# Side-chain substitutions in a minibinder against a SAM-dependent methyltransferase

The target was a SAM-dependent methyltransferase from Bacillales.

Target sequence: MREVRSYYEQFDEWGRLDREPVEFQVNLHYMRKHLPKSGTILDNGAGPGKYAIALAGSGYTVTVTDLTPGLVVQAEQHAKDAGVHASMDGFYTKDARDLSGFRDGSFDAALMLGPLYHLQEEADRRLAVQELARVTRMGGVIFVAFMRERGTY

Starting binder sequence: MSDELDKLKEKYTKEIEELEKEGLVGPLEIIEYVHVGGSSPTPLPFLLIVLRIKKEAEEEEEEEEEEE

All structures and binding effects described here were predicted, and none was measured.

## Mutant 1

Isoleucine 16 to threonine and glutamate 56 to aspartate, when placed in the starting binder, shifted predicted binding unfavorably. Ile16, in the binder's first helix, had rested against target Phe146, whereas threonine found no lasting partner. Loop residue Asp56 only grazed target Met138. Losing a hydrophobic neighbor for the aromatic ring was the likelier cost, and the starting binder remained the current lead.

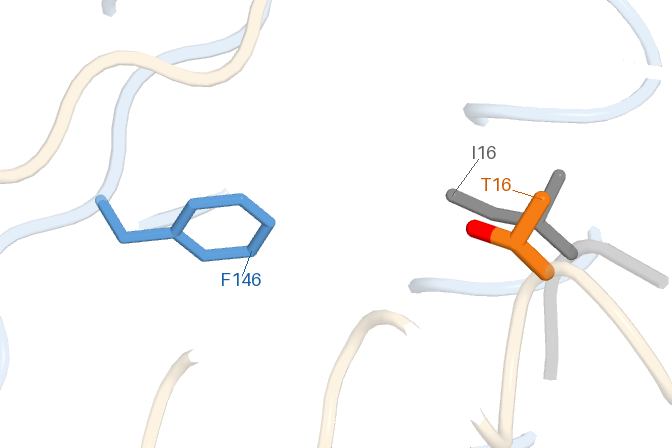
Isoleucine 16 to threonine, with the old side chain in gray, the new one in orange and target Phe146 in blue. Only one of the repeated predictions is pictured each time, with dashes for its possible hydrogen bonds; only those that persist from model to model count as bonds in the text.

## Mutant 2

Once glutamate 15 to aspartate and leucine 51 to phenylalanine were introduced, the modelled interaction weakened. Helix residue Asp15 kept the salt bridge to target Arg125. In the second strand, Phe51 reached target Val144 as well as Ile142, but binder Leu48 lost Val144 and binder Pro45 lost its backbone hydrogen bond to target Arg148. The ring may have disturbed the strand's fit. Neither substitution was kept.

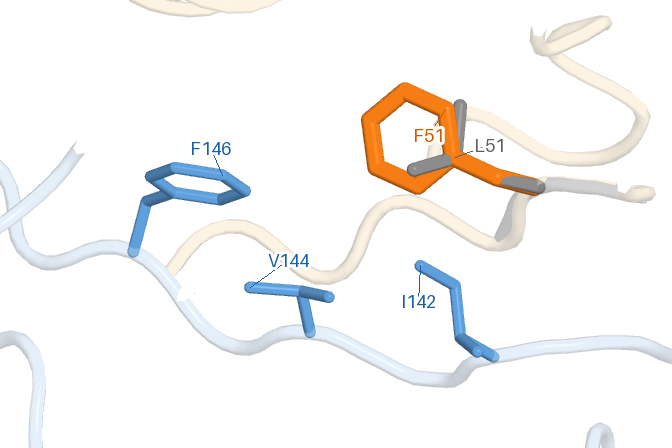
Leucine 51 to phenylalanine, with target Ile142, Val144 and Phe146.

## Mutant 3

Lysine 11 to methionine with isoleucine 53 to valine was computed to reduce affinity. Methionine in the helix could not keep the salt bridge to target Glu149, although it touched target Arg148. At the end of the second strand, valine retained the backbone hydrogen bonds but lost target Ala133 and Ile142 while gaining Arg137. Either the missing charge or the shorter side chain could have been responsible, and both were dropped.

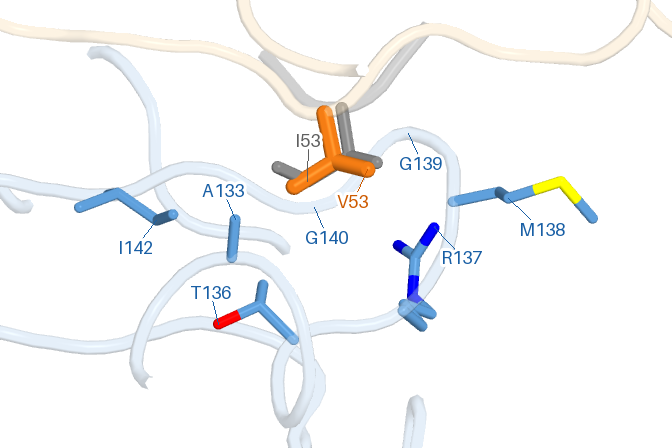
Isoleucine 53 to valine, with target Ala133, Thr136, Arg137, Met138 and Ile142.

## Mutant 4

Glutamate 18 to leucine and leucine 47 to lysine yielded a binder predicted to grip far less firmly than the current lead. Leu18 removed a like-charge approach to target Glu122, and Lys47 preserved the strand's backbone hydrogen bond to target Phe146. These local contacts did not explain so large a drop, although binder Glu4 and Tyr12 lost target Arg148 and Arg125, respectively. The mutant was discarded.

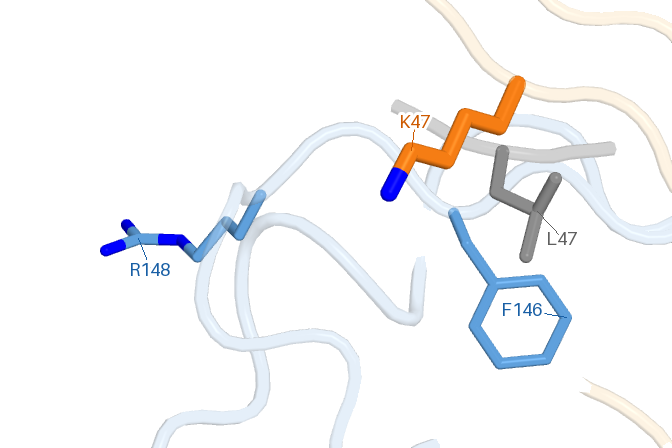
Leucine 47 to lysine, with target Phe146 and Arg148.

## Mutant 5

The mutant carrying leucine 48 to isoleucine and isoleucine 53 to leucine was expected to bind more strongly than the current lead. Both sites lay in the second strand, which paired with a target strand. Ile48 kept target Phe143 and exchanged Val144 for Leu113 and Ala145. Leu53 released target Met138 but kept the other packing and the backbone hydrogen bonds. Because the swaps changed branching without changing size, a better shape match was plausible. This mutant became the current lead.

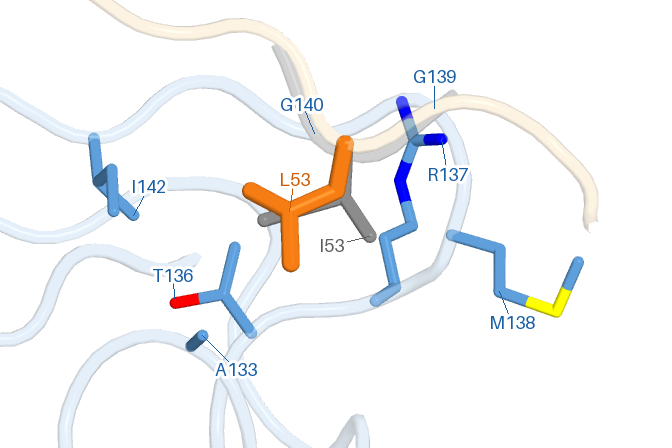
Isoleucine 53 to leucine, with target Ala133, Thr136, Met138 and Ile142.

## Mutant 6

With serine 40 to histidine and valine 50 to isoleucine, the binder kept about the same predicted affinity. His40 added a hydrogen bond from a loop to target Glu20, while strand residue Ile50 met target His34 and Phe143 just as valine had. A loop hydrogen bond competes with water, which may explain the lack of benefit. The current lead was unchanged.

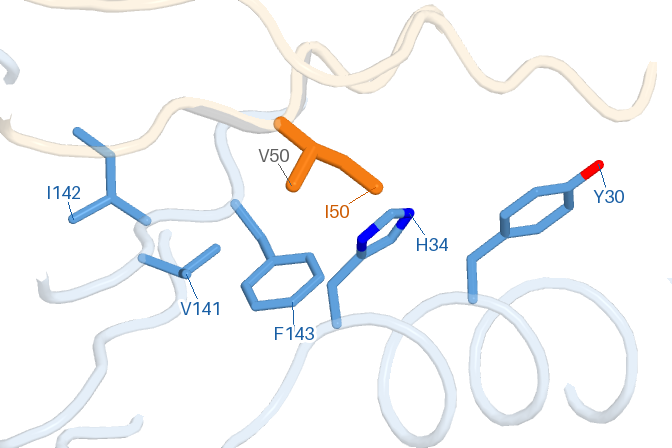
Valine 50 to isoleucine, with target His34 and Phe143.

## Mutant 7

Threonine 42 to asparagine and isoleucine 48 to phenylalanine, when placed in the current lead, moved computed binding unfavorably. Loop residue Asn42 merely brushed target Arg16. Phe48 kept isoleucine's partners and added target Met31, but binder Leu44 came away from target Arg148. The extra bulk may have displaced the adjoining loop, and the pair was not retained.

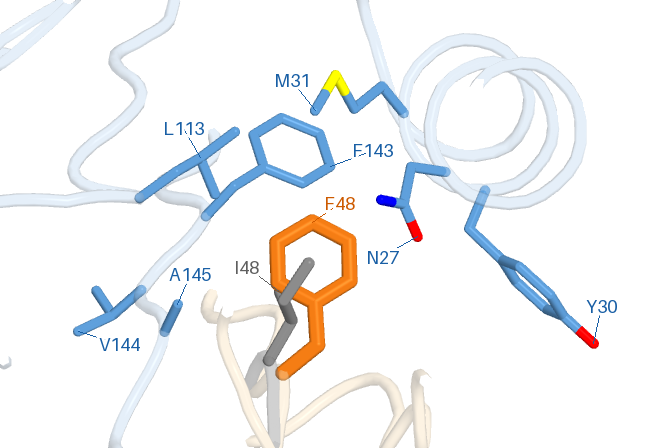
Isoleucine 48 to phenylalanine, with target Met31, Leu113, Phe143 and Ala145.

## Mutant 8

Once valine 34 to tyrosine and leucine 44 to tyrosine were introduced, the predicted interaction strengthened. Val34, in the first strand, had touched only target Tyr30. Tyrosine also reached target Val26, Asn27 and Phe143 and hydrogen bonded to Asn27, so its ring and polar tip seemed suited to this mixed surface. Loop residue Tyr44 lay against target Arg148, as leucine had. The contacts pointed to position 34, though neither substitution was tested alone. Both were carried forward in the new current lead.

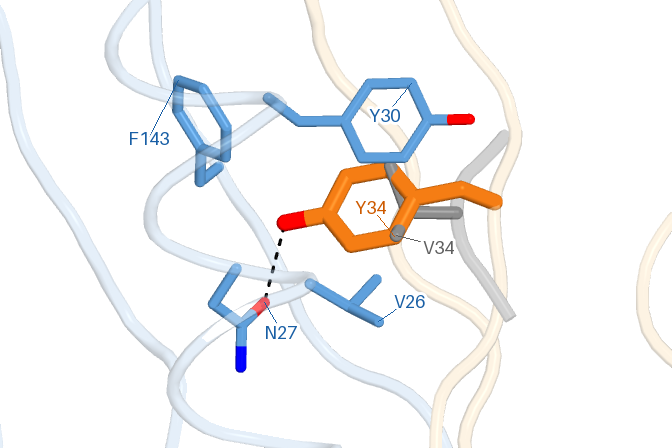
Valine 34 to tyrosine, with target Val26, Asn27, Tyr30 and Phe143.

## Mutant 9

Proline 45 to isoleucine with isoleucine 48 to leucine was an affinity-reducing change in the modelled complex. Loop residue Ile45 gained a backbone hydrogen bond to target Arg148, and Leu48 still met target Phe143 and Ala145. However, binder Tyr12 lost its hydrogen bond to the backbone of target Met147. That loss, a looser loop or leucine's weaker preference for strands could have outweighed the gain. The current lead stood.

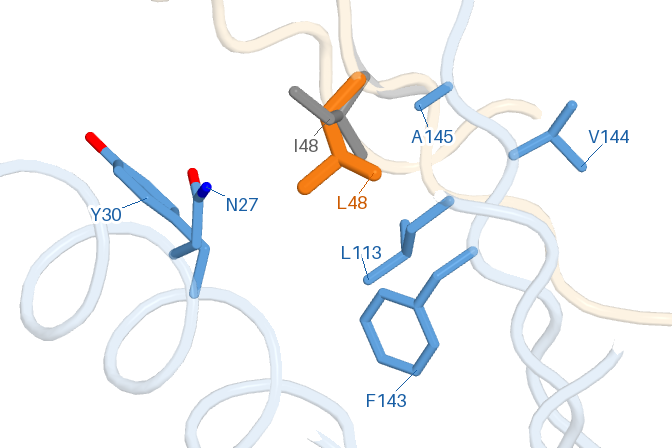
Isoleucine 48 to leucine, with target Phe143 and Ala145.

## Mutant 10

Tyrosine 34 to proline and leucine 53 to serine gave a binder expected to hold the target far less firmly. Pro34 retained only target Tyr30, and proline generally fits strands poorly. Ser53 kept the backbone hydrogen bonds to target Gly139 and Gly140 but no longer packed against Ala133 and Thr136. Stripping nonpolar surface from both sites probably explained the large drop. Neither substitution was kept.

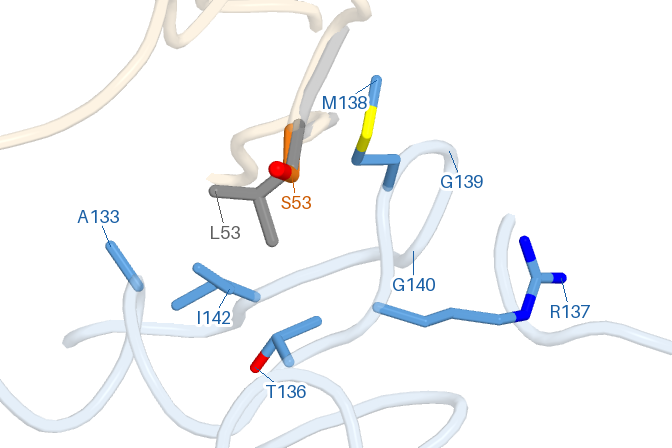
Leucine 53 to serine, with target Ala133, Thr136, Gly139 and Gly140.

## Mutant 11

The mutant with valine 25 to isoleucine and leucine 51 to isoleucine was predicted to bind roughly on par with the current lead. Loop residue Ile25 still lay against target Gln130 and Ala133, and Ile51 preserved both packing and backbone pairing with target Ile142. These sites appeared to tolerate similar aliphatic side chains, but the current lead stayed in place.

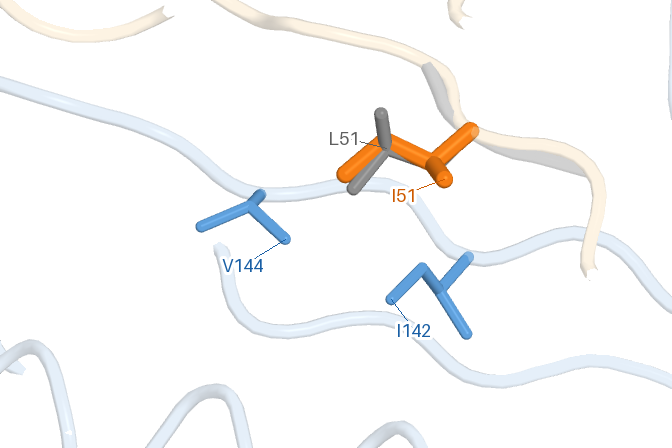
Leucine 51 to isoleucine, with target Ile142 and Val144.

## Mutant 12

With leucine 8 to glutamate and glutamate 32 to methionine, the binder lost predicted affinity. Helix residue Glu8 touched target Arg148, as leucine had, without forming a salt bridge. In the first strand, Met32 still leaned on target Tyr30 and His34 but gave up the salt bridge to Lys33 and the hydrogen bond to His34. This patch probably preferred a carboxylate, and the mutant was set aside.

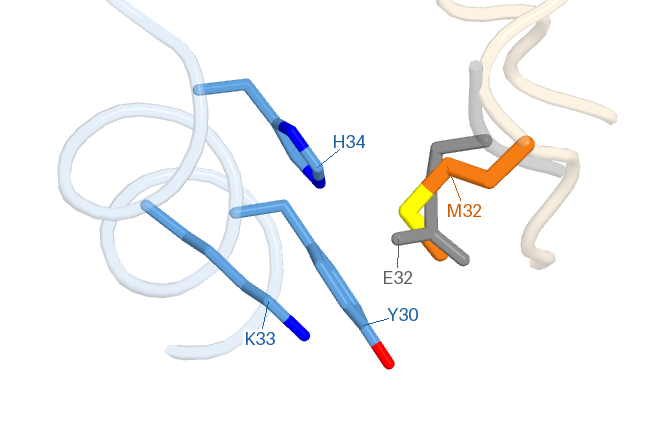
Glutamate 32 to methionine, with target Tyr30, Lys33 and His34.

## Mutant 13

Placing proline 41 to aspartate and isoleucine 49 to leucine in the current lead shifted modelled binding unfavorably. Loop residue Asp41 only skimmed target Glu20. Leu49 kept the backbone bond to target Val144 and the packing against Phe146, but binder Ile16 moved from that ring to target Val129, and binder Tyr44 lost target Arg148. Rearranged packing around Phe146 may have contributed. Both substitutions were dropped.

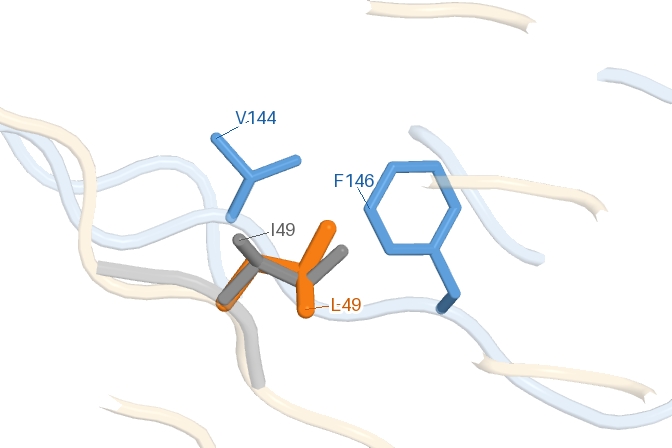
Isoleucine 49 to leucine, with target Val144 and Phe146.

## Mutant 14

Once tyrosine 12 to lysine and isoleucine 48 to leucine were introduced, the predicted interaction weakened greatly. The binder could not be placed reliably on the target, so its new contacts were unknown. Helix residue Tyr12 had covered target Arg125, Phe146 and Met147, and lysine would remove that ring while bringing positive charge near the arginine. This explanation remained tentative, and the current lead stood.

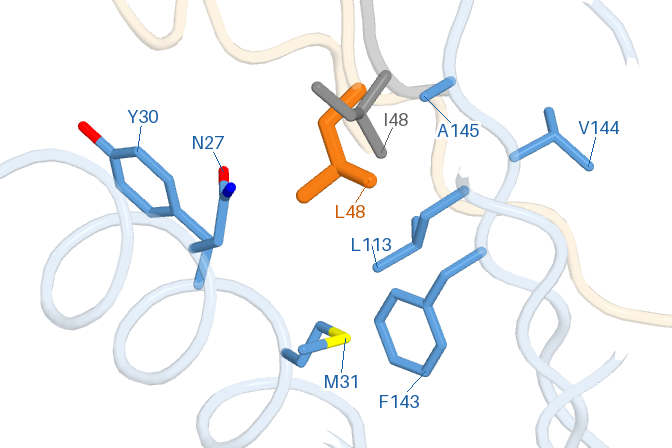
Isoleucine 48 to leucine, with target Leu113, Phe143 and Ala145.

## Mutant 15

Leucine 19 to methionine with isoleucine 48 to leucine was computed to lower affinity. Helix residue Met19 kept target Arg126, Val129 and Gln130, whereas Leu48 held target Phe143 but lost Ala145. Every return to leucine at position 48 had now accompanied a decline, suggesting a preference for isoleucine, although another substitution was always present. The mutant was not retained.

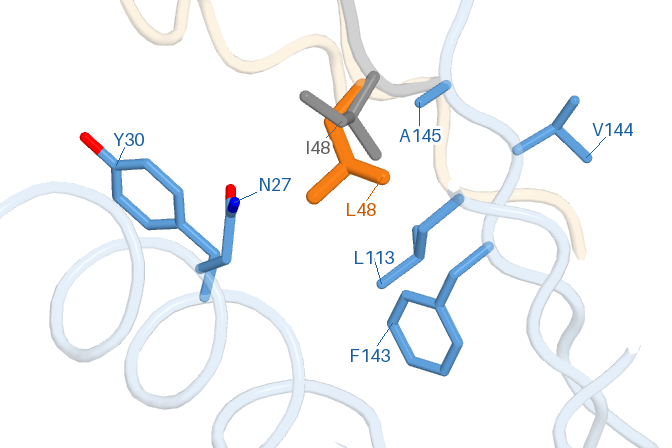
Isoleucine 48 to leucine, with target Phe143, Val144 and Ala145.

## Mutant 16

Isoleucine 48 to phenylalanine and leucine 53 to histidine yielded a binder with a much weaker predicted grip. Phe48 lost target Phe143 while reaching Asn27 and Leu113. His53 replaced packing against target Ala133 and Thr136 with hydrogen bonds to their backbones, and leaned on Arg137 and Met138. The new contacts apparently did not make up for the lost aliphatic fit, and the current lead was unchanged.

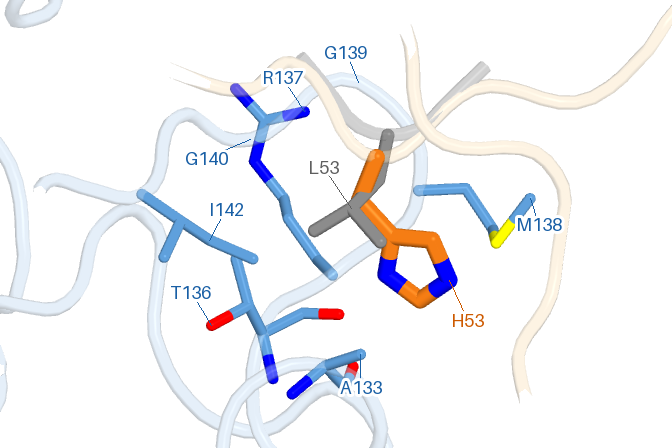
Leucine 53 to histidine, with target Ala133, Thr136, Arg137 and Met138.

## Mutant 17

The mutant carrying glutamate 15 to tyrosine and valine 25 to aspartate was expected to bind far more weakly than the current lead. Tyr15 reached target Arg126 and Phe146 and relieved the like-charge approaches to Glu122 and Glu149, but forfeited the salt bridge to Arg125. Asp25 left target Gln130 and Ala133 and scarcely reached Met138. Removing a paired charge and adding one at a packing site could both have hurt. Neither was kept.

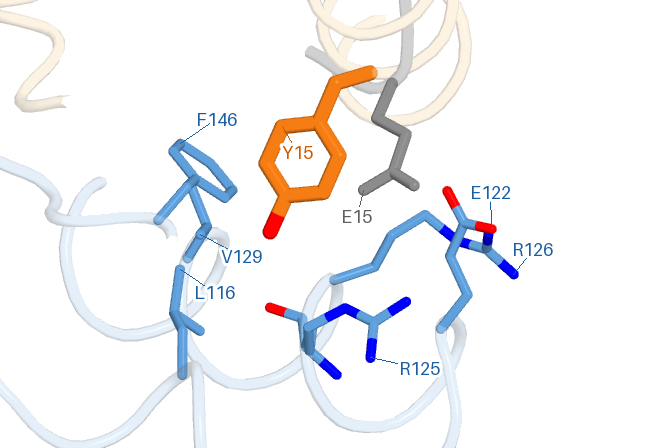
Glutamate 15 to tyrosine, with target Glu122, Arg125, Arg126 and Phe146.

## Mutant 18

With tyrosine 12 to asparagine and leucine 53 to phenylalanine, the binder lost much of its predicted affinity. Asn12 retained only target Phe146, giving up Arg125 and Met147, including the hydrogen bond. Phe53 kept the backbone pairing and target Ala133 but traded Thr136 for Ile142. The shrunken footprint at position 12 seemed the likelier cause, and the mutant was discarded.

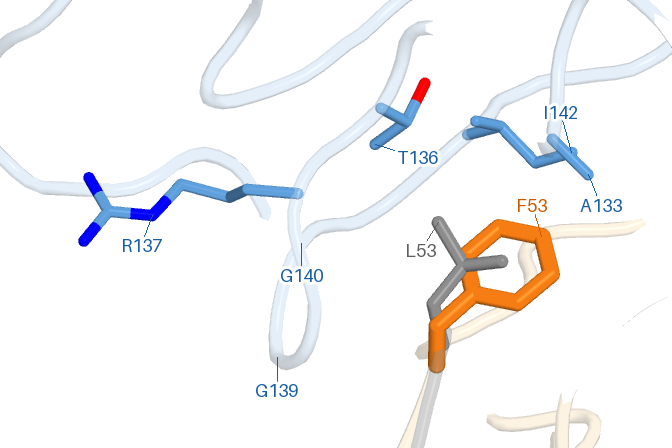
Leucine 53 to phenylalanine, with target Ala133, Thr136 and Ile142.

## The final design and what the predictions favored

Mutant 8 was the best design overall, with stronger predicted binding than the start and a confidently modelled interface. It carried valine 34 to tyrosine, leucine 44 to tyrosine, leucine 48 to isoleucine and isoleucine 53 to leucine.

Final binder sequence: MSDELDKLKEKYTKEIEELEKEGLVGPLEIIEYYHVGGSSPTPYPFLIIVLRLKKEAEEEEEEEEEEE

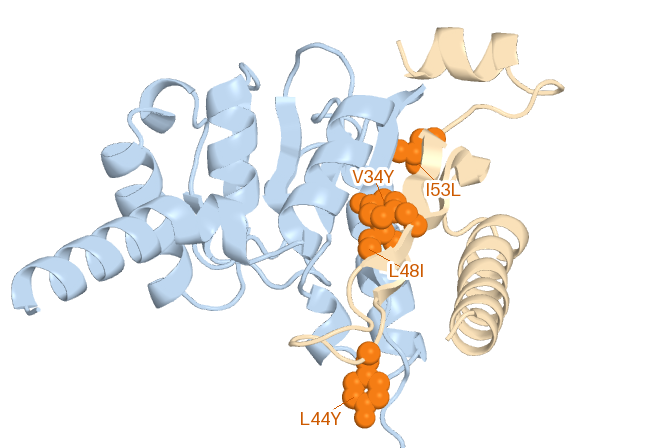
The final complex, with the target in pale blue, the binder in pale orange and the side chains that differ from the start as orange spheres.

Because substitutions came in pairs, preferences at single positions were inferences. The predictions favored a binder strand whose positions 47, 49, 51 and 53 paired with the target backbone between Gly139 and Phe146. Aliphatic side chains suited this strand, particularly isoleucine at 48 and 49 and leucine at 53, while 50 and 51 also accepted isoleucine.

Around the strand, the predictions favored binder Tyr12 against target Arg125, Phe146 and Met147, and binder Tyr34 against target Val26, Asn27, Tyr30 and Phe143. They also favored nonpolar residues at binder positions 16 and 25, and glutamates at 15 and 32 to pair with target Arg125 and Lys33.

The predictions disfavored mutants with polar replacements at binder positions 12, 16, 25, 47 or 53, phenylalanine at 48, 51 or 53, proline at 34, or lost salt bridges at 11, 15 or 32. Added contacts appeared most useful when the existing packing and charge pairs stayed intact.